# Editing a nanobody against an HK97 gp10 family phage protein

The target, an HK97 gp10 family phage protein, has this sequence: MIGINFDTLLRTEVFISRISSALGDFRRLFTDYLAPFAYAEIDDIFETEGRGSWAAVDPIYAARKAVSHPGKGILEREGTYRNAATHPNHPGSLVEVSQTELVLGVRGTYFESTFGANYPGLHEAGNDDQNLSARPVYELIAAGERFEQRMGQLGEKWSREEIRKITPSR

The starting binder is a nanobody: EVQLVESGGGLVQPGGSLTLSCAASGFTFSTNLMAWYRQAPGKKRELVAYIIRGGNTFYMKSVKGRFTISRDNAKNSVYLQMNSLRAEDTAVYYCAAFEPDDVDLYWGQGTLVTVSS

In silico complex, binder last:
Amino acid sequence: MIGINFDTLLRTEVFISRISSALGDFRRLFTDYLAPFAYAEIDDIFETEGRGSWAAVDPIYAARKAVSHPGKGILEREGTYRNAATHPNHPGSLVEVSQTELVLGVRGTYFESTFGANYPGLHEAGNDDQNLSARPVYELIAAGERFEQRMGQLGEKWSREEIRKITPSR
Amino acid sequence: EVQLVESGGGLVQPGGSLTLSCAASGFTFSTNLMAWYRQAPGKKRELVAYIIRGGNTFYMKSVKGRFTISRDNAKNSVYLQMNSLRAEDTAVYYCAAFEPDDVDLYWGQGTLVTVSS
Repeated sequence: MIGINFDTLLRTEVFISRISSALGDFRRLFTDYLAPFAYAEIDDIFETEGRGSWAAVDPIYAARKAVSHPGKGILEREGTYRNAATHPNHPGSLVEVSQTELVLGVRGTYFESTFGANYPGLHEAGNDDQNLSARPVYELIAAGERFEQRMGQLGEKWSREEIRKITPSR
Repeated sequence: EVQLVESGGGLVQPGGSLTLSCAASGFTFSTNLMAWYRQAPGKKRELVAYIIRGGNTFYMKSVKGRFTISRDNAKNSVYLQMNSLRAEDTAVYYCAAFEPDDVDLYWGQGTLVTVSS
């Protein structure tokens, strides 16, 4: 078993570094434009159950969690995951911003302490030993050409507007 | 064709309240992330709040606890309730939509909010 990152995340890089050296605040691009767009896509994946691709949760797995962790069954875990993945202020949310990178995800340690397991990691990758099929969220976004194209277009539009603002009459 | 029409802006005293409305048409409103942005004179446009289809919300730090975003999918409308208004909240407020099936971000025309004694 490869050691697993406890955080489930979407990592994106912005390829505008030469323009970015002339811009004042790239964090606004990430927080004000790219993150809301990414959260909309993440929520759509939950709403459509992986755009129709997710397998149902195995009833034996669900029953085991209901017994071993009363009040923290699969429905609560799923709802908490969706909330953490789509709400940057959620305590399970992971948001990291640098000049060239936006990282969106959920904190595996939050889920470990809350549910006794890194549920988002199990949800994303599955676990054959526990009869848990993969129900990916971030892999579906990362594989989508439409998402990457839209992120690039938003970044380009924002960058052009910001460059206009830093070239004043003076 | 997508249209977003803001209303409810105006002049209000510090500590006062306003409700902004945004009427949307030309797309499937219930599947969109809807947002409010604002732009004060001489400043960059900034995200104020958003609400996703499932009802989860985000607020910028300076408005959290004072502003509430909500949506009414039956009326194709999104609202921003602004309470405890401060002079620094003076700006043109814009409604925006993140359409999942489209490449672009849609903007309204803006509504001016002035907080002044």

The site is mostly helical. Target Tyr33, Pro36, Phe37 and Ala40 form a largely nonpolar patch, which the binder covers with Leu33 from CDR1, Tyr50 from CDR2, Phe98 and Leu105 from CDR3, and framework Tyr37. CDR2 also faces an acidic stretch, target Asp43, Asp44 and Glu47, and reaches target Asn83, Thr86, His87 and Pro88, where a helix gives way to a loop. CDR3 runs alongside target Arg150.

Residues are numbered sequentially along each chain, without an antibody numbering scheme. All structures and binding outcomes here are computed, not measured. Each round edits the best design so far, called the template.

## Round 1: G54Y/F98L/P100W

G54Y/F98L/P100W is predicted to weaken binding. In the template, binder Phe98 rests against target Pro36 and Phe37, binder Pro100 makes a backbone hydrogen bond to target Arg150, and binder Gly54 only grazes target Asp43.

The edits take an aromatic ring away from the nonpolar patch and add bulky rings elsewhere. Either could spoil the fit, but the variant cannot be placed reliably on the target, so the cause stays open.

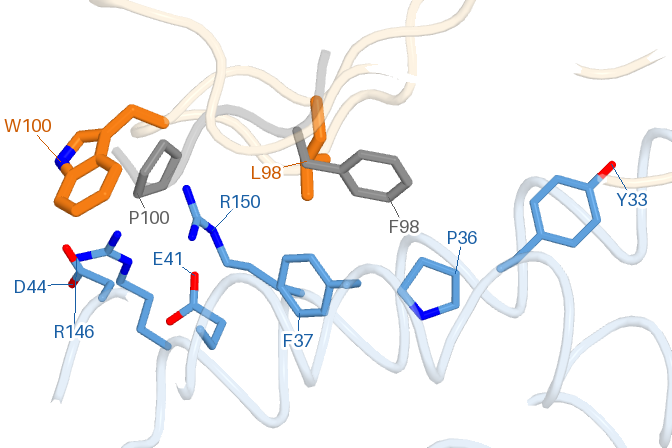
P100W and F98L near target Pro36, Phe37 and Arg150, with old side chains in gray, new ones in orange and target residues in blue. Each close-up shows one of several predicted models, with close polar atoms joined by dashes; the text counts only contacts that most of the models share.

## Round 2: N56D/V103L

If the binder takes on N56D/V103L, its engagement with the target will likely be severely impaired. Binder Asn56 hydrogen-bonds to target Asn83 and Thr86, while binder Val103 lies against target Arg150 and Gln153.

No dependable pose emerges for the variant. Aspartate lacks asparagine's side-chain hydrogen-bond donor and brings negative charge toward an acidic surface, a plausible penalty, though the larger leucine may contribute too.

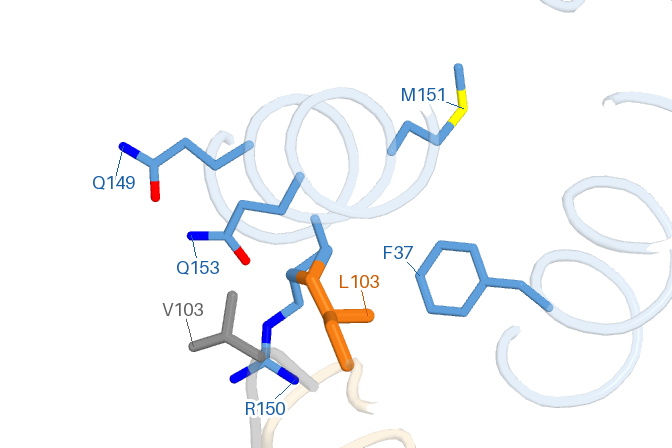
V103L beside target Phe37, Arg150 and Gln153.

## Round 3: L33K/D102I

For L33K/D102I, the computed verdict is a large loss. Binder Leu33 covers target Pro36 and Ala40, and binder Asp102 makes a backbone hydrogen bond to target Arg150.

The new contacts are uncertain. Lysine would put a charge on a nonpolar surface, where shedding water is costly, and isoleucine would remove a negative charge near an arginine.

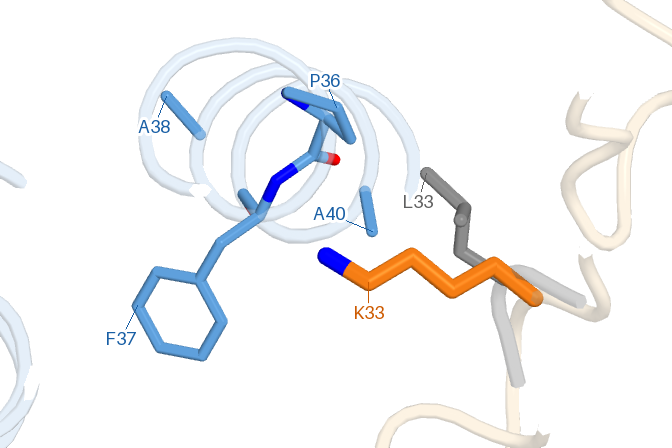
L33K beside target Pro36, Phe37 and Ala40.

## Round 4: L33I/P100G/D102N

With L33I/P100G/D102N, binding is predicted to be far looser than the template's. These edits involve the same contact with target Pro36 and Ala40, along with the CDR3 backbone that holds target Arg150.

Isoleucine branches closer to the backbone than leucine, and replacing proline with glycine makes a loop more flexible. Poorer packing or a less organized CDR3 could follow, but there is no trustworthy pose to check either idea.

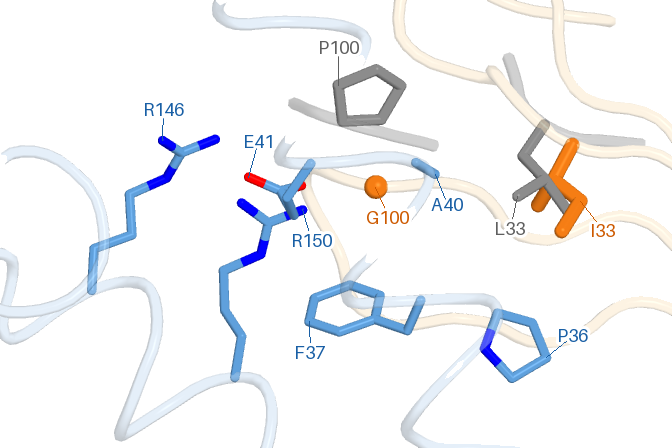
L33I and P100G with target Pro36, Ala40 and Arg150.

## Round 5: L33Y/Y59H/D102P

The binder is changed by L33Y/Y59H/D102P, and what follows is a predicted impairment. Binder Tyr59 only brushes target Asn89, so it has little direct contact to lose.

A tyrosine may fit poorly where binder Leu33 meets target Pro36 and Ala40, and proline may reshape the backbone beside target Arg150. Both are inferences, since the variant's placement is unresolved.

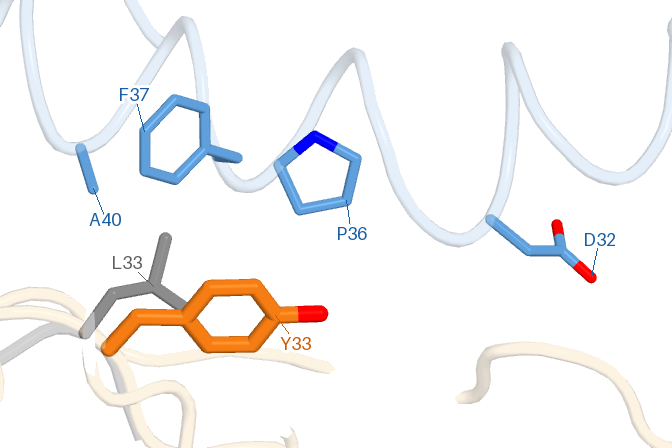
L33Y near target Asp32, Pro36, Phe37 and Ala40.

## Round 6: R53N/F58L/D102N

Introducing R53N/F58L/D102N sharply lowers the binder's predicted affinity. Binder Arg53 forms salt bridges with target Asp43 and Asp44, and binder Phe58 sits against target Pro88.

Asparagine is short and neutral, so it cannot replace those salt bridges, and leucine lacks the flat ring that suits a proline. Without a reliable pose, neither explanation can be separated from the accompanying change near target Arg150.

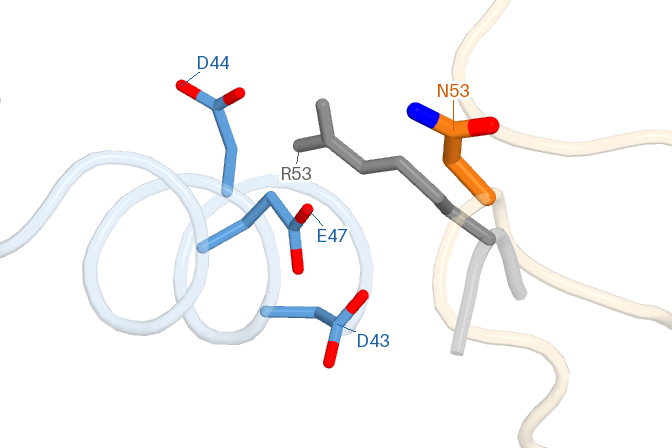
R53N facing target Asp43, Asp44 and Glu47.

## Round 7: L33S/G54Y/V103L

L33S/G54Y/V103L greatly weakens modelled binding, and the new contacts cannot be assigned. Serine would cover less of target Pro36 and Ala40 than leucine does, while the other edits add bulk near target Asp43 and Arg150.

G54Y and V103L have each appeared in an earlier loss. That makes them suspect, but neither has been tried alone.

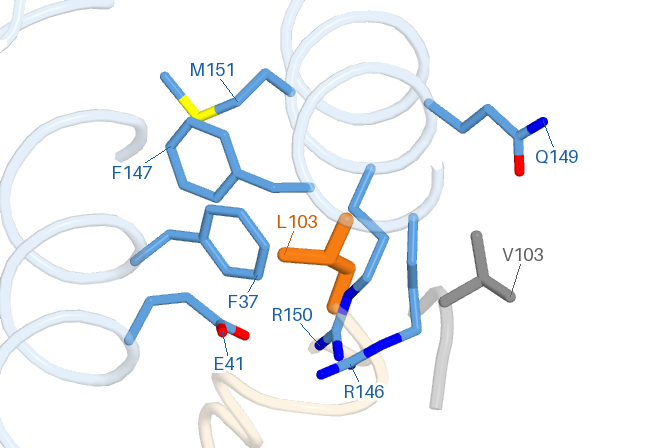
V103L near target Phe37, Gln149 and Arg150, with the variant laid onto the template's pose.

## Round 8: Y50F/N56Y/T57N

If the binder takes on Y50F/N56Y/T57N, its engagement is expected to be strongly impaired. In the template, binder Tyr50 touches target Pro36, binder Asn56 bonds to target Asn83 and Thr86, and binder Thr57 makes a backbone hydrogen bond to target His87.

A long tyrosine at position 56 might disrupt this compact polar arrangement. The variant has no convincing pose, however, and the other edits may matter as much.

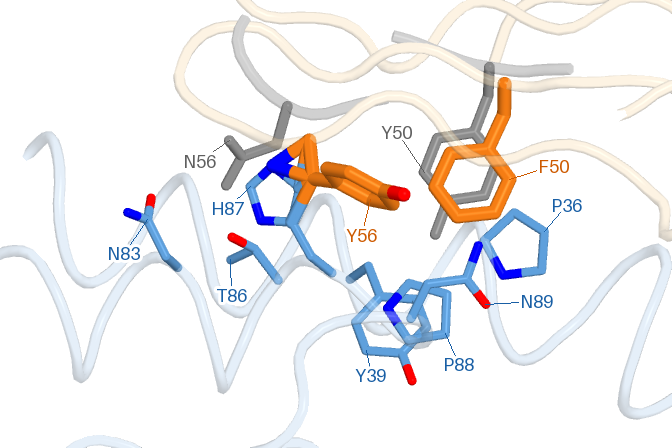
N56Y and Y50F with target Pro36, Asn83, Thr86 and His87.

## Round 9: L33V/I52K

The computed verdict on L33V/I52K is a large loss. Binder Ile52 lies against target Asp43 and Thr86. Lysine might seem a natural partner for that aspartate, but a salt bridge needs suitable geometry, and no credible pose supports one here.

Valine may also be too short to cover target Pro36 and Ala40. The starting design remains the template.

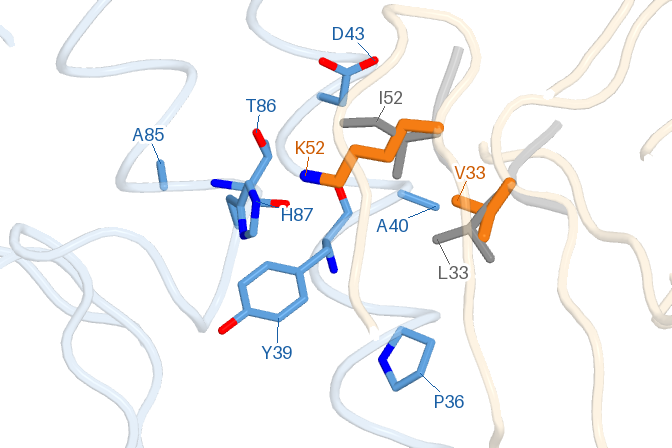
I52K and L33V near target Pro36, Ala40, Asp43 and Thr86, with the variant overlaid on the template's pose.

## Round 10: I52L/G54S

With I52L/G54S, binding is predicted to be tighter than the template's. Binder Leu52 keeps the contacts with target Asp43 and Thr86 and also reaches target Ala40. Where glycine scarcely met target Asp43, binder Ser54 forms both side-chain and backbone hydrogen bonds to it. Nearby, binder Asn56 gains a hydrogen bond to target His87.

A small hydroxyl donor suits a carboxylate, and moving the branch point at position 52 seems to improve the fit. Their shares of the gain are unknown, and both edits pass into the new template.

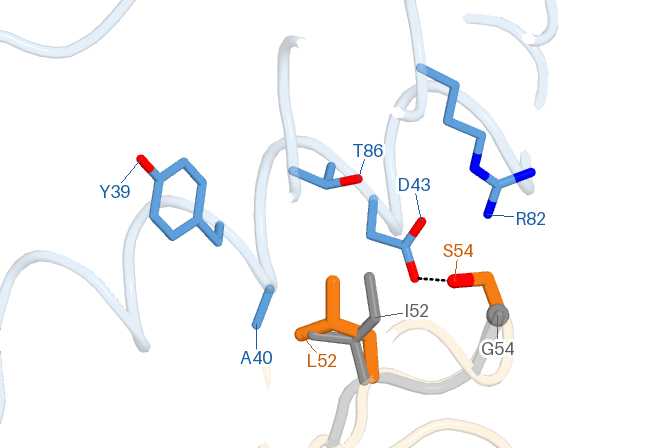
I52L and G54S beside target Ala40, Asp43 and Thr86.

## Round 11: S54E/P100K

The binder is changed by S54E/P100K, and a large predicted impairment follows. Glutamate replaces the hydroxyl that bonds to target Asp43 with a negative charge, which probably repels it.

Lysine at binder position 100 would bring positive charge near target Arg150, although acidic target residues lie nearby too. The pose is too uncertain to show which effects matter.

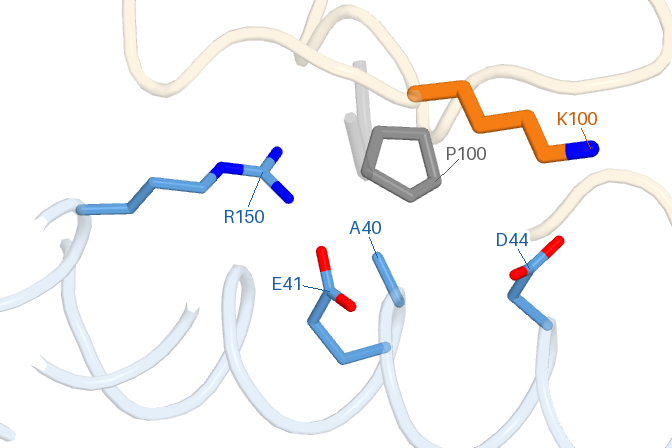
P100K among target Ala40, Glu41, Asp44 and Arg150.

## Round 12: N56H/F58W

Introducing N56H/F58W keeps predicted affinity about the same. Binder His56 retains the hydrogen bond to target Thr86 but gives up asparagine's contacts with target Asn83 and His87. Binder Trp58 rests on target Pro88 as phenylalanine did. Elsewhere, binder Leu47 loses its backbone hydrogen bond to target Asp32.

A polar partner for target Thr86 and a ring against target Pro88 may be enough here, or the edits may offset each other. Neither is carried forward.

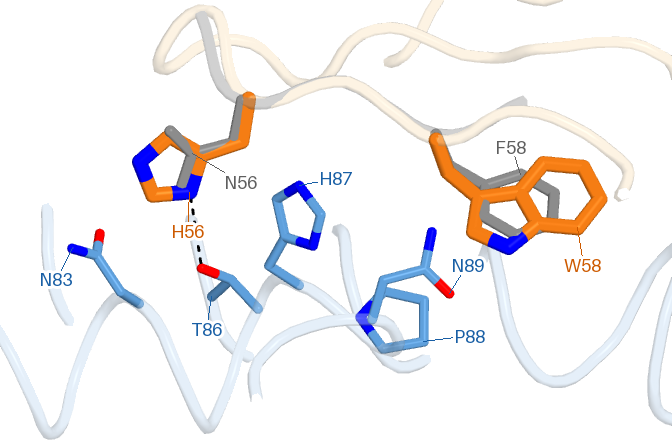
N56H and F58W beside target Asn83, Thr86, His87 and Pro88.

## Round 13: L33M/P100L/D101E

L33M/P100L/D101E improves predicted binding. Binder Met33 still covers target Pro36 and Ala40. Binder Leu100 keeps the backbone bond to target Arg150, adds one to target Arg146, and now nestles against target Phe37, Ala40, Glu41 and Asp44. Binder Glu101 makes a backbone hydrogen bond to target Arg146, which aspartate hardly reached.

In CDR2, binder Arg53 gains a backbone bond to target Asp43, and binder Ser54 meets target Glu47. The added packing makes Leu100 an appealing explanation, but no variant isolates it. All three edits enter the template.

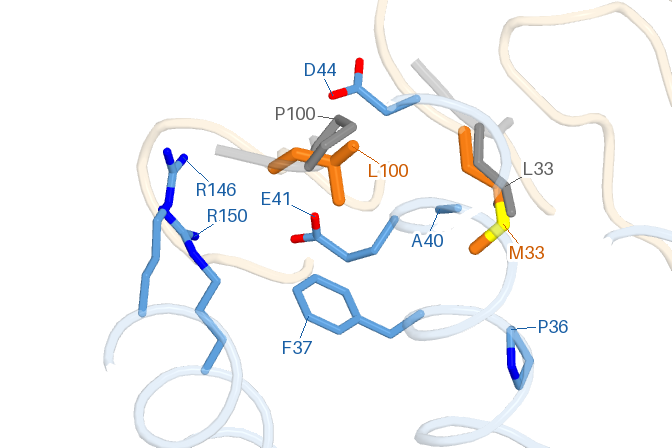
P100L and L33M with target Pro36, Phe37, Ala40, Arg146 and Arg150.

## Round 14: S54G/N56D/E101D

If the binder takes on S54G/N56D/E101D, its engagement is expected to be severely impaired. Binder Gly54 loses serine's hydrogen bonds to target Asp43, and neighboring Arg53 loses its backbone bond to the same residue. Binder Asp101 no longer bonds to target Arg146.

Binder Asp56 still touches target His87, but it drops the hydrogen bond to target Thr86 and puts a negative charge close to target Asp43. This fits the repulsion suggested in round 2, though the two reversions may share the blame.

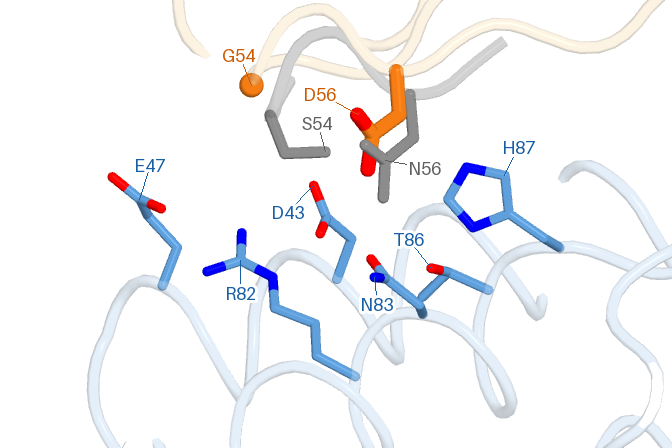
N56D and S54G near target Asp43, Glu47, Thr86 and His87.

## Round 15: M33S/R53N/N56D

For M33S/R53N/N56D, the computed verdict is a large loss. The variant cannot be positioned with confidence, so the template's contacts are the only guide.

Serine probably leaves target Pro36 and Ala40 poorly covered, asparagine forfeits the salt bridge to target Asp44, and aspartate again brings negative charge toward the acidic stretch. The template is unchanged.

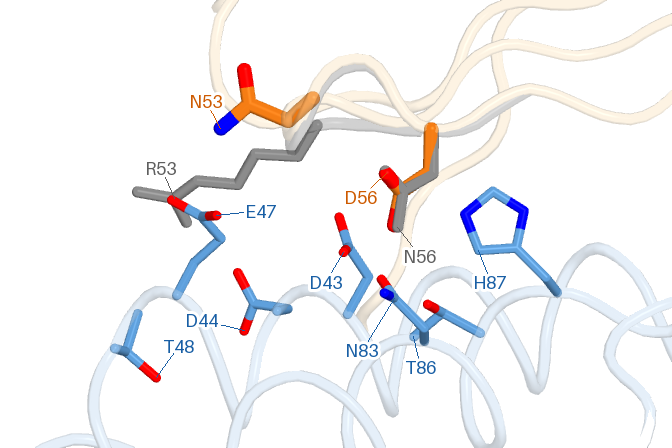
R53N and N56D near target Asp43, Asp44 and Thr86, with the variant superimposed on the template's pose.

## The final design: L33M/I52L/G54S/P100L/D101E

The best design combines the edits of rounds 10 and 13: EVQLVESGGGLVQPGGSLTLSCAASGFTFSTNMMAWYRQAPGKKRELVAYILRSGNTFYMKSVKGRFTISRDNAKNSVYLQMNSLRAEDTAVYYCAAFELEDVDLYWGQGTLVTVSS

It is predicted to bind far better than the starting nanobody, with moderate confidence in the modelled interface.

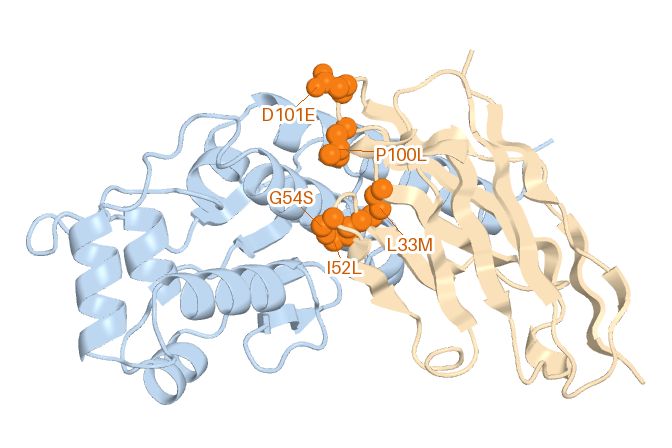
The whole final complex, with the target in pale blue, the binder in pale orange and side chains that differ from the start as orange spheres.

## What this target wants from a binder

The predictions favor well-fitted nonpolar cover over target Tyr33, Pro36, Phe37 and Ala40. The better designs supply it with leucine or methionine at binder position 33 and leucines at 52 and 100, supported by binder Tyr37, Tyr50, Phe98, Leu105 and Trp107. Beside this patch, CDR3 holds target Arg146 and Arg150 through backbone hydrogen bonds, so loop shape probably matters alongside side-chain chemistry.

Toward target Asp43, Asp44 and Glu47, the predictions favor positive charge at binder position 53 and a small hydrogen-bond donor at 54, provided by arginine and serine. Binder position 56 suits asparagine or histidine as a partner for target Thr86, and position 58 suits an aromatic ring against target Pro88.

Because edits always come in groups, the warnings are less certain for any single residue. The predictions disfavor designs with acidic residues or tyrosine at binder position 54 or 56, lysine at 52, or asparagine at 53. The same goes for small, beta-branched, charged or aromatic residues at 33, and glycine, lysine or tryptophan at 100. Every design that replaces binder Asp102 or Val103 also loses predicted affinity, so the results favor leaving both in place.